Reading a nanobody interface with a sulfurtransferase

The target is a sulfurtransferase: MADILGAKVDEEGFLVDLGDWSKEIAEQMAKDDDVSLSEEHWDVINFLREYFEEYQIAPAVRVLTKAIAKRMGKDKGNSKYLYSLFPYGPGKQGCRFAGLPKPTGCI

The starting binder is a nanobody: QLQLVESGGGLVQAGGSMRLSCAASGSILYFRMGWHRQAPGKQRELVAAIGRSRTYYDDSVKGRFTISRDNTKNTVYLQMNSLKVEDTAVYYCARLRLVDNKWAYWGQGTQVTVSS

Predicted structure:
């Protein structure tokens, strides 16, 4: 049984209980992937958590890029920029750091 | 919007048992759910909480209360045994909000009155 800072994770490293999530857990997950979480990373993570709160599903890539364009500027509202932040996938890696379930769709 | 409706409260003698239900208008599957209570003149306090893999109980209710959930019915239960007069309160259901980890989406509450 794997865990991270006392919270249970599945075999792919996703939190089992979303209520266990903390910023410290997100930072440890990022560290394990050699990612240092910047304010831009946190903007994406926070958007993903807000979106899941409302819709209980990960956003489609267009929804995410549109939201990032609005928050960070049009030049950053694209997949290339998102992959620069989340090399293993802004949807999959982003949801994992955000303490959300594994996304079932693209991104 | 998520709506939570509590039911099952009423009058019960000390030492008795009662089961509360909290019906949700949407999915509770991924979320941490909680029962809280507010006695007259006191602040609302967390009584029990349930996530996908763990539960929490306030020390005052450990061993007497059991929280459970039925995700297919989007319902949370609080089984209350060995009730004490001190358990008299309005009982509220809430869901933990992901964005700030604060209890939210409060129901209107159900009164539990324990007589001696």
């Amino acid at each position: 049984m794997a865990d991270i800072l006392g919270a249970k994770v599945d075999e792919e490293g996703f939190l089992v209980d979303l209520g266990d999530w903390s910023k410290e857990i997100a930072e440890q997950m990022a560290k394990d992937d050699d990612v240092s979480l910047s304010e831009e990373h946190w903007d994406v993570i926070n958007f993903l958590r807000e979106y899941f709160e409302e819709y209980q599903i990960a956003p489609a890539v267009r929804v995410l890029t549109k939201a990032i364009a609005k928050r960070m500027g049009k030049d950053k509202g694209n997949s290339k920029y998102l992959y620069s932040l989340f090399p293993y996938g802004p949807g999959k890696q982003g949801c994992r750091f955000a303490g959300l379930p594994k996304p079932t769709g693209c991104i | 919007q998520l709506q939570l409706v509590e039911s099952g409260g009423g009058l019960v003698q000390a030492g008795g048992s009662m089961r509360l239900s909290c019906a949700a208008s949407g999915s509770i599957l991924y979320f941490r759910m909680g029962w809280h209570r507010q006695a007259p003149g006191k602040q609302r306090e967390l009584v029990a909480a349930i996530g996908r893999s763990r539960t929490y109980y306030d020390d005052s209710v450990k061993g007497r209360f059991t929280i459970s959930r039925d995700n297919t019915k989007n319902t949370v239960y609080l089984q209350m045994n060995s009730l004490k007069v001190e358990d008299t309160a309005v009982y509220y259901c809430a869901r933990l909000r992901l964005v700030d980890n604060k209890w939210a989406y409060w129901g209107q509450g159900t009164q539990v009155t324990v007589s001696s």

The target site includes an acidic patch at Asp17 and Asp20, hydrophobic surface at Leu18, Phe52 and Pro101, and a helix bearing Arg49, Glu50 and Glu53. Of the nanobody's binding loops, CDR1 and CDR2 meet the acidic patch, CDR1 also covers the hydrophobic surface, and CDR3 faces the helix. Numbering is sequential along each chain, with no antibody scheme.

Every structure and every verdict on binding here comes from prediction, not measurement. Each round alters the template, the best design so far, and is compared with it.

Q: Round 1 makes p.Val99Asp and p.Tyr105Asn in CDR3. How does the design fare?

A: It ranks lower. Binder Val99 rests against target Glu50, whereas Asp99 puts a negative charge near target Glu53. Binder Asn105 also loses the tyrosine's hydrogen bond and packing with that glutamate. Either repulsion or lost contact could be responsible.

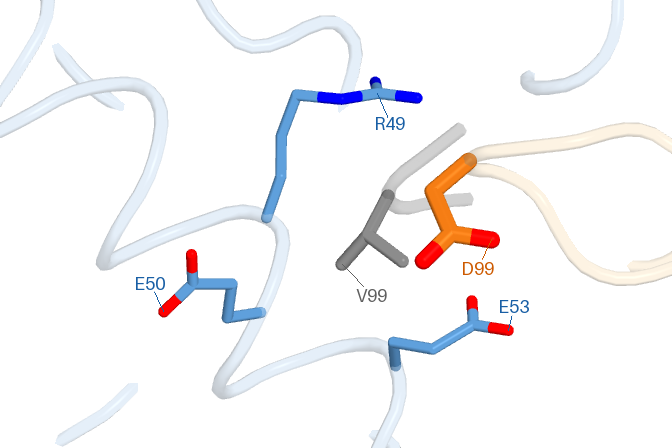
The substitution p.Val99Asp is shown near target Arg49, Glu50 and Glu53, with the old side chain gray, the new one orange and target residues blue. Throughout, dashed lines are the polar contacts of just the one model drawn; the text counts only contacts that most of the models share.

Q: What does p.Ser53Tyr in CDR2 do in round 2?

A: The ranking is about level, so the template stays. Serine makes a backbone hydrogen bond to target Asp17. Tyrosine reaches further, bonding to the target's Lys8 backbone and Asp20 and lying against Lys8, Val16 and Asp17. The contacts do not explain why this brings no gain.

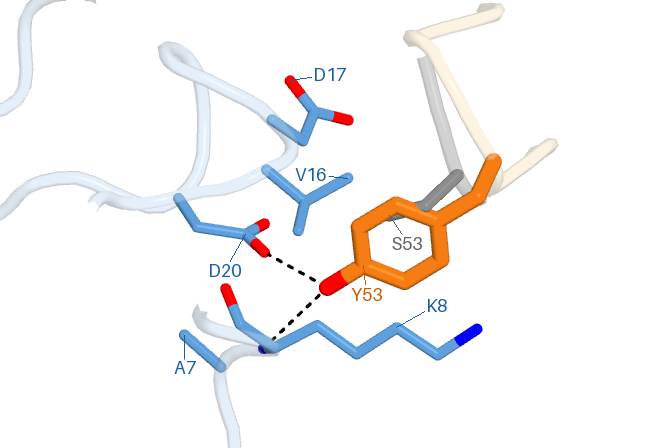
Target Ala7, Lys8, Val16, Asp17 and Asp20 surround p.Ser53Tyr.

Q: Round 3 pairs p.Arg32Asn in CDR1 with p.Tyr105Lys in CDR3. What follows?

A: The calculation disfavors the pair. Binder Arg32 forms salt bridges with target Asp17 and Asp20, while the short, neutral asparagine only grazes Asp17 and Gly19. Binder Lys105, despite its complementary charge, does not retain tyrosine's hold on target Glu53. Both losses may matter.

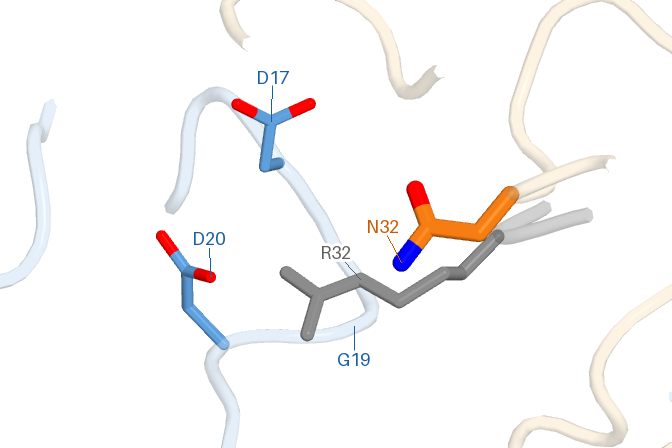
Here p.Arg32Asn appears with target Asp17, Gly19 and Asp20.

Q: How do p.Phe31Leu in CDR1 and p.Ser53His in CDR2 compare in round 4?

A: Together they rank lower. Binder Phe31 sits against target Phe52 and Gln56, but the smaller leucine merely brushes Gln56. Binder His53 trades the backbone bond to target Asp17 for contact with Val16. Binder Tyr30, Arg54 and Leu98 also shed contacts, so the cost may be spread out.

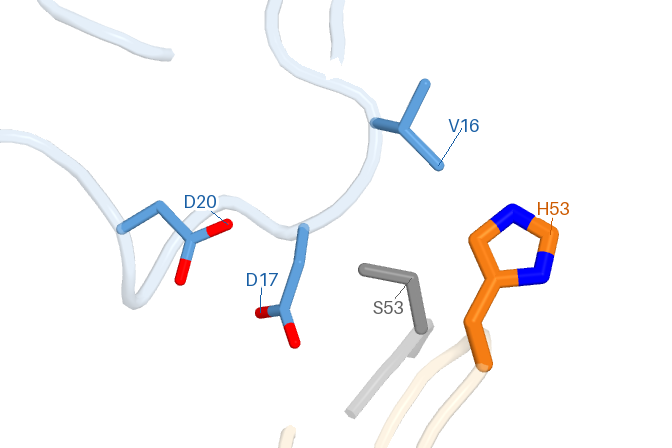
This view shows p.Ser53His beside target Val16, Asp17 and Asp20.

Q: Round 5 tries p.Arg54His in CDR2 with p.Leu98Val in CDR3. Where does it land?

A: It roughly ties, and is not kept. Binder His54 replaces arginine's salt bridge to target Asp20 with a hydrogen bond and gives up the bond to the Gly6 backbone. Binder Val98 stops packing against target Glu53 but keeps its backbone bonds to Arg49 and Glu53. The surviving polar links may explain the tolerance.

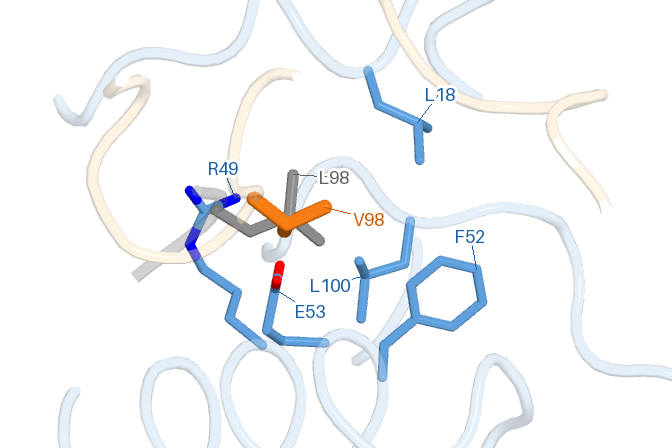
Target Leu18, Arg49, Phe52, Glu53 and Leu100 frame p.Leu98Val.

Q: What comes of p.Arg32Lys alone, in CDR1, in round 6?

A: It ranks lower. Lysine keeps the positive charge but makes no lasting contact, forfeiting the salt bridges to target Asp17 and Asp20. This suggests that the patch needs the reach and broad hydrogen-bonding head of arginine as well as its charge.

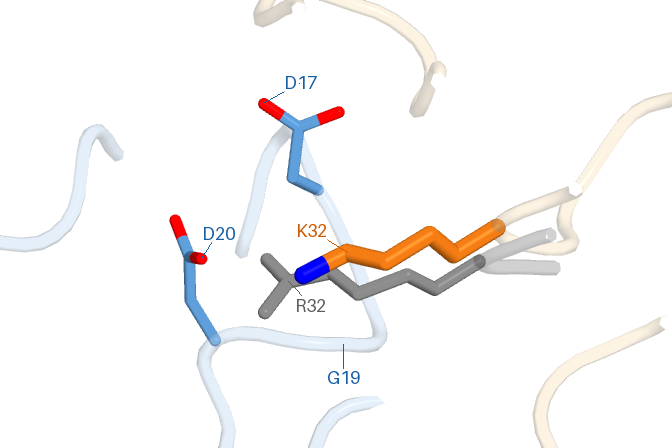
The substitution p.Arg32Lys is drawn with target Asp17, Gly19 and Asp20.

Q: Round 7 makes p.Arg52Glu in CDR2. What is the result?

A: It ranks higher, and binder Glu52 enters the template. The backbone hydrogen bond to target Asp17 persists, while packing shifts from Asp17 to Val16. No new salt bridge accounts for the gain. One possibility is that glutamate eases the crowding of positive charge near binder Arg32 and Arg54.

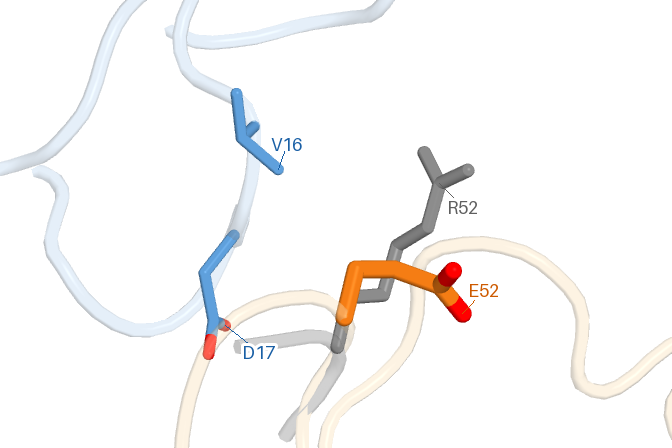
Target Val16 and Asp17 are shown beside p.Arg52Glu.

Q: How does round 8 go, with p.Glu52Tyr and p.Ser53Glu in CDR2?

A: The design ranks far lower. Binder Tyr52 still touches target Val16, and binder Glu53 gains a salt bridge to target Lys8, but both positions lose their hydrogen bonds to target Asp17. The new charge pair apparently cannot replace that anchoring.

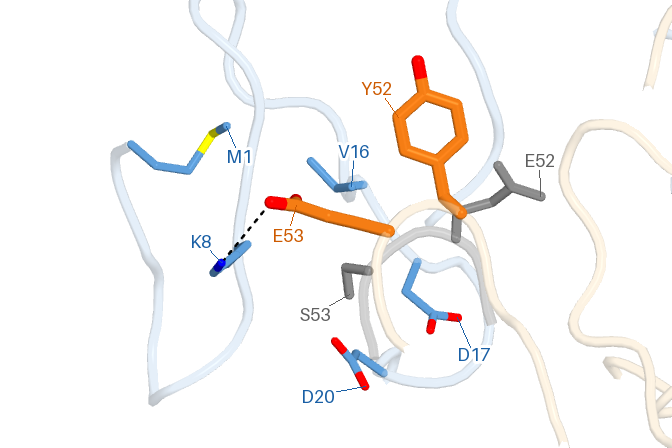
Both p.Ser53Glu and p.Glu52Tyr appear with target Met1, Lys8, Val16, Asp17 and Asp20.

Q: Round 9 combines p.Arg32Leu in CDR1 and p.Tyr105Thr in CDR3. What happens?

A: The calculation strongly disfavors them and cannot place the binder reliably, so the new contacts are unknown. Leucine cannot form arginine's salt bridges to target Asp17 and Asp20, and threonine is probably too short to stand in for tyrosine at target Glu53.

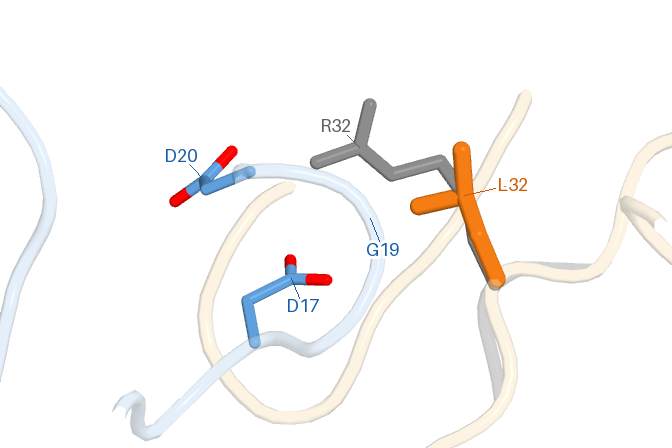
Laid onto the template's pose, p.Arg32Leu is shown with target Asp17, Gly19 and Asp20.

Q: What about p.Gly51Tyr in CDR2 with p.Tyr105Leu in CDR3, in round 10?

A: This ranks far lower, with no trustworthy binding geometry. Binder Gly51 only skims target Asp17, and a bulky ring there might distort the loop. Leucine also lacks the hydroxyl that binder Tyr105 can offer target Glu53. The effects cannot be separated.

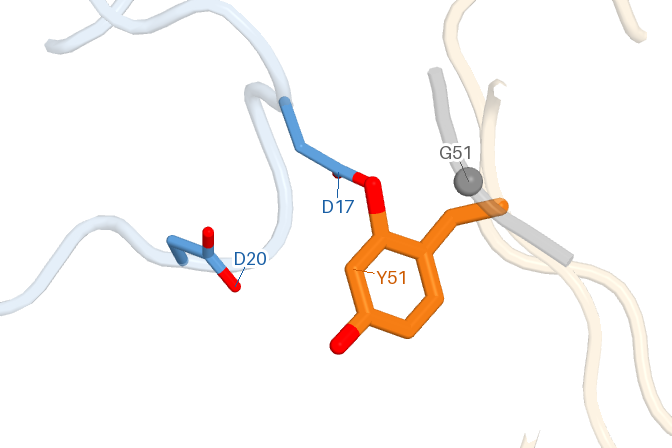
This close-up places p.Gly51Tyr by target Asp17 and Asp20.

Q: Round 11 brings p.Arg32Gln in CDR1 and p.Arg97Glu in CDR3. How do they rank?

A: They rank far lower, and the binder's placement is uncertain. Glutamine removes the charge that pairs with the target's aspartates, while glutamate replaces an arginine lying against target Glu53. Both plausibly make the binder a poorer match for an acidic surface.

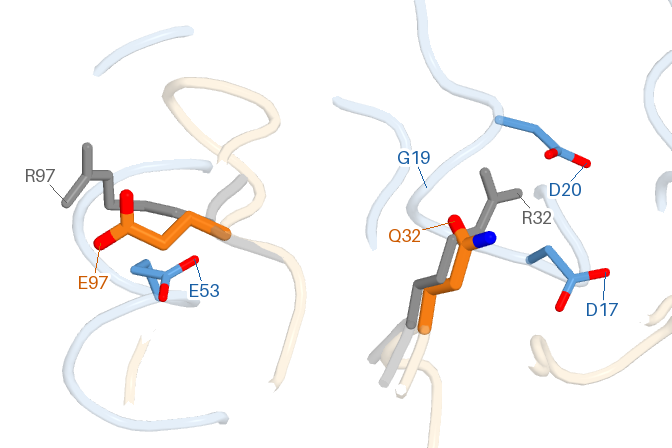
Target Asp17, Gly19, Asp20 and Glu53 accompany p.Arg32Gln and p.Arg97Glu.

Q: Where do p.Ser27His in CDR1 and p.Glu52Trp in CDR2 leave round 12?

A: The pair is heavily disfavored. Binder His27 settles against target Gln56, which serine scarcely reaches. Binder Trp52 keeps contact with target Val16 but loses the backbone bond to Asp17. As in round 8, a large aromatic may be pushing CDR2 out of position, though neither round isolates it.

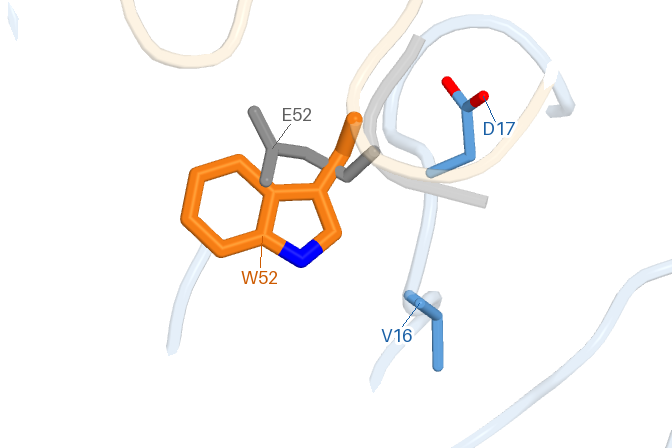
Here p.Glu52Trp is drawn next to target Val16 and Asp17.

Q: Round 13 joins p.Phe31Leu in CDR1 with p.Ser53Tyr in CDR2. What is the verdict?

A: The calculation favors it, and both substitutions join the template. Binder Tyr53 exchanges serine's hydrogen bond to target Asp17 for bonds to Asp20 and the Lys8 backbone, and lies along Lys8 and Asp17. Binder Leu31 gives up target Phe52 and Gln56 and hardly meets Leu18, but neighboring binder Tyr30 gains a backbone-to-backbone bond with target Leu18. Neither substitution brought a gain in its earlier round, so the benefit may depend on their pairing or on binder Glu52.

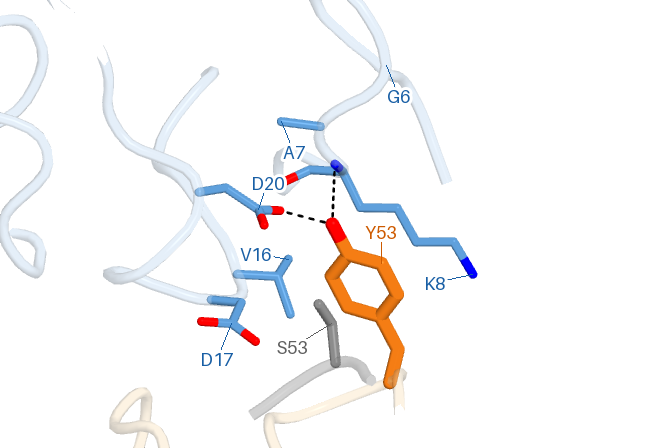
The substitution p.Ser53Tyr sits among target Gly6, Ala7, Lys8, Val16, Asp17 and Asp20.

Q: What does p.Leu98Glu in CDR3 do in round 14?

A: It ranks far lower, and no dependable pose emerges. In this template, binder Leu98 nestles against target Leu18 and Phe52 while its backbone bonds to Arg49 and Glu53. A carboxylate probably suits neither the hydrophobic surface nor the nearby acid, whereas the nonpolar valine of round 5 is tolerated.

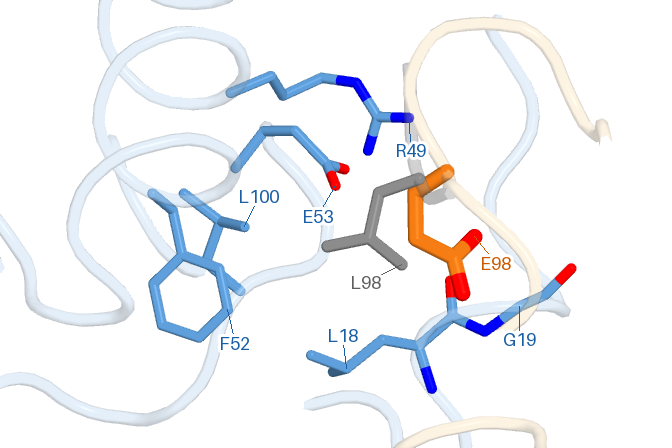
Overlaid on the template's pose, p.Leu98Glu appears with target Leu18, Gly19, Arg49, Phe52, Glu53 and Leu100.

Q: Round 15 makes p.Arg95Asn and p.Tyr105Phe in CDR3. How does it turn out?

A: It is strongly disfavored. Binder Asn95 loses arginine's salt bridge to target Glu53, and binder Phe105 leans on that glutamate without tyrosine's hydrogen bond. Packing alone seems a poor replacement for polar partners at a charged group.

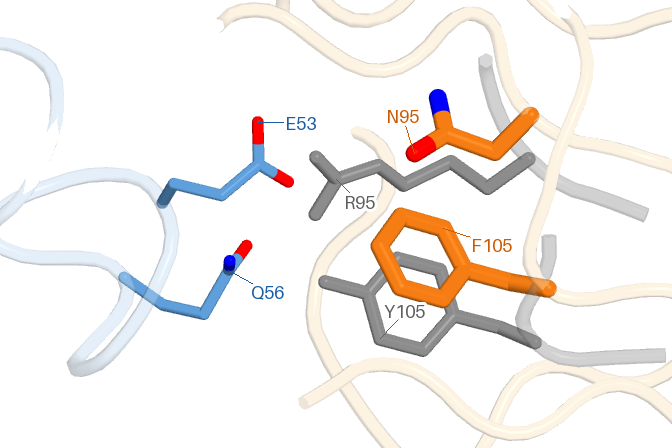
Target Glu53 and Gln56 are drawn with p.Tyr105Phe and p.Arg95Asn.

Q: How do p.Met33Phe in CDR1 and p.Arg95Lys in CDR3 fare in round 16?

A: They rank higher and are carried forward. Binder Lys95 preserves the salt bridge to target Glu53, and binder Tyr105 regains packing there. Neither methionine nor phenylalanine at binder position 33 holds a contact with the target, so any effect is presumably indirect. Neither substitution can be credited alone.

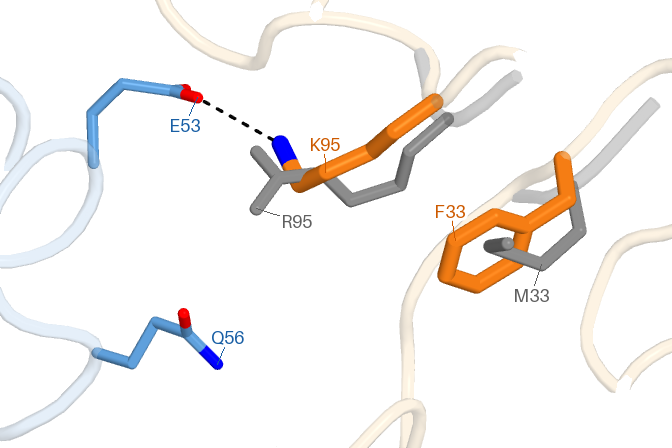
This view shows p.Arg95Lys and p.Met33Phe with target Glu53 and Gln56.

Q: Round 17 tries p.Glu52Arg and p.Tyr53Glu in CDR2. What follows?

A: The design ranks far lower. Binder Arg52 loses the backbone bond to target Asp17 and makes only glancing contact. Binder Glu53 touches target Val16 but lacks tyrosine's bonds to Lys8 and Asp20. Here and in round 8, an acid at this position may be repelled by the target's aspartates.

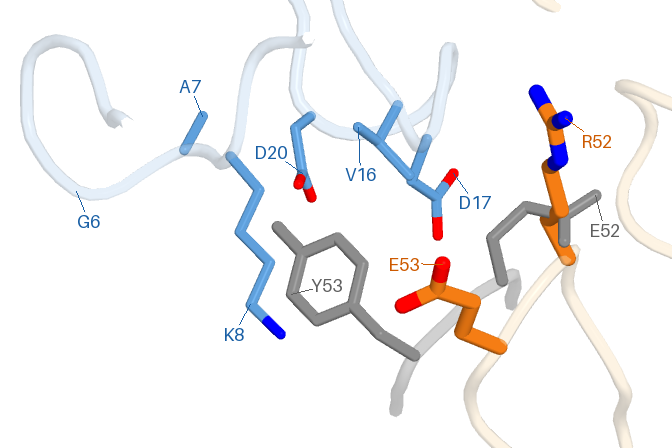
Both p.Tyr53Glu and p.Glu52Arg are shown with target Gly6, Ala7, Lys8, Val16, Asp17 and Asp20.

The best design is that of round 16, which carries p.Phe31Leu, p.Met33Phe, p.Arg52Glu, p.Ser53Tyr and p.Arg95Lys. It ranks far higher than the start, and its interface is predicted with confidence.

Its sequence is: QLQLVESGGGLVQAGGSMRLSCAASGSILYLRFGWHRQAPGKQRELVAAIGEYRTYYDDSVKGRFTISRDNTKNTVYLQMNSLKVEDTAVYYCAKLRLVDNKWAYWGQGTQVTVSS

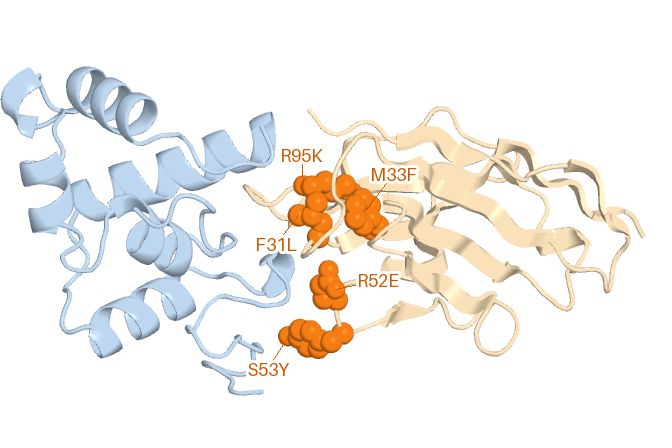
The final complex shows the target in pale blue and the binder in pale orange, with side chains that differ from the start as orange spheres.

At the target's Asp17 and Asp20, the predictions favor binder Arg32, which even lysine does not replace, and a CDR2 that keeps its backbone bond to Asp17. The preferred loop has Glu52, Tyr53 in the company of CDR1 Leu31, and a hydrogen-bond donor such as arginine at 54. Around target Glu53, they favor a positive side chain at binder position 95 and tyrosine at 105, although these are only tested in paired substitutions. Binder Tyr30 and a nonpolar residue at 98 cover the hydrophobic surface around target Leu18.

The predictions disfavor an acid at binder position 98 and, on the less direct evidence of paired substitutions, acids at 53, 97 and 99 and bulky aromatics at 51 and 52. Overall, they favor keeping well-placed polar partners for the target's acids over adding packing at their expense.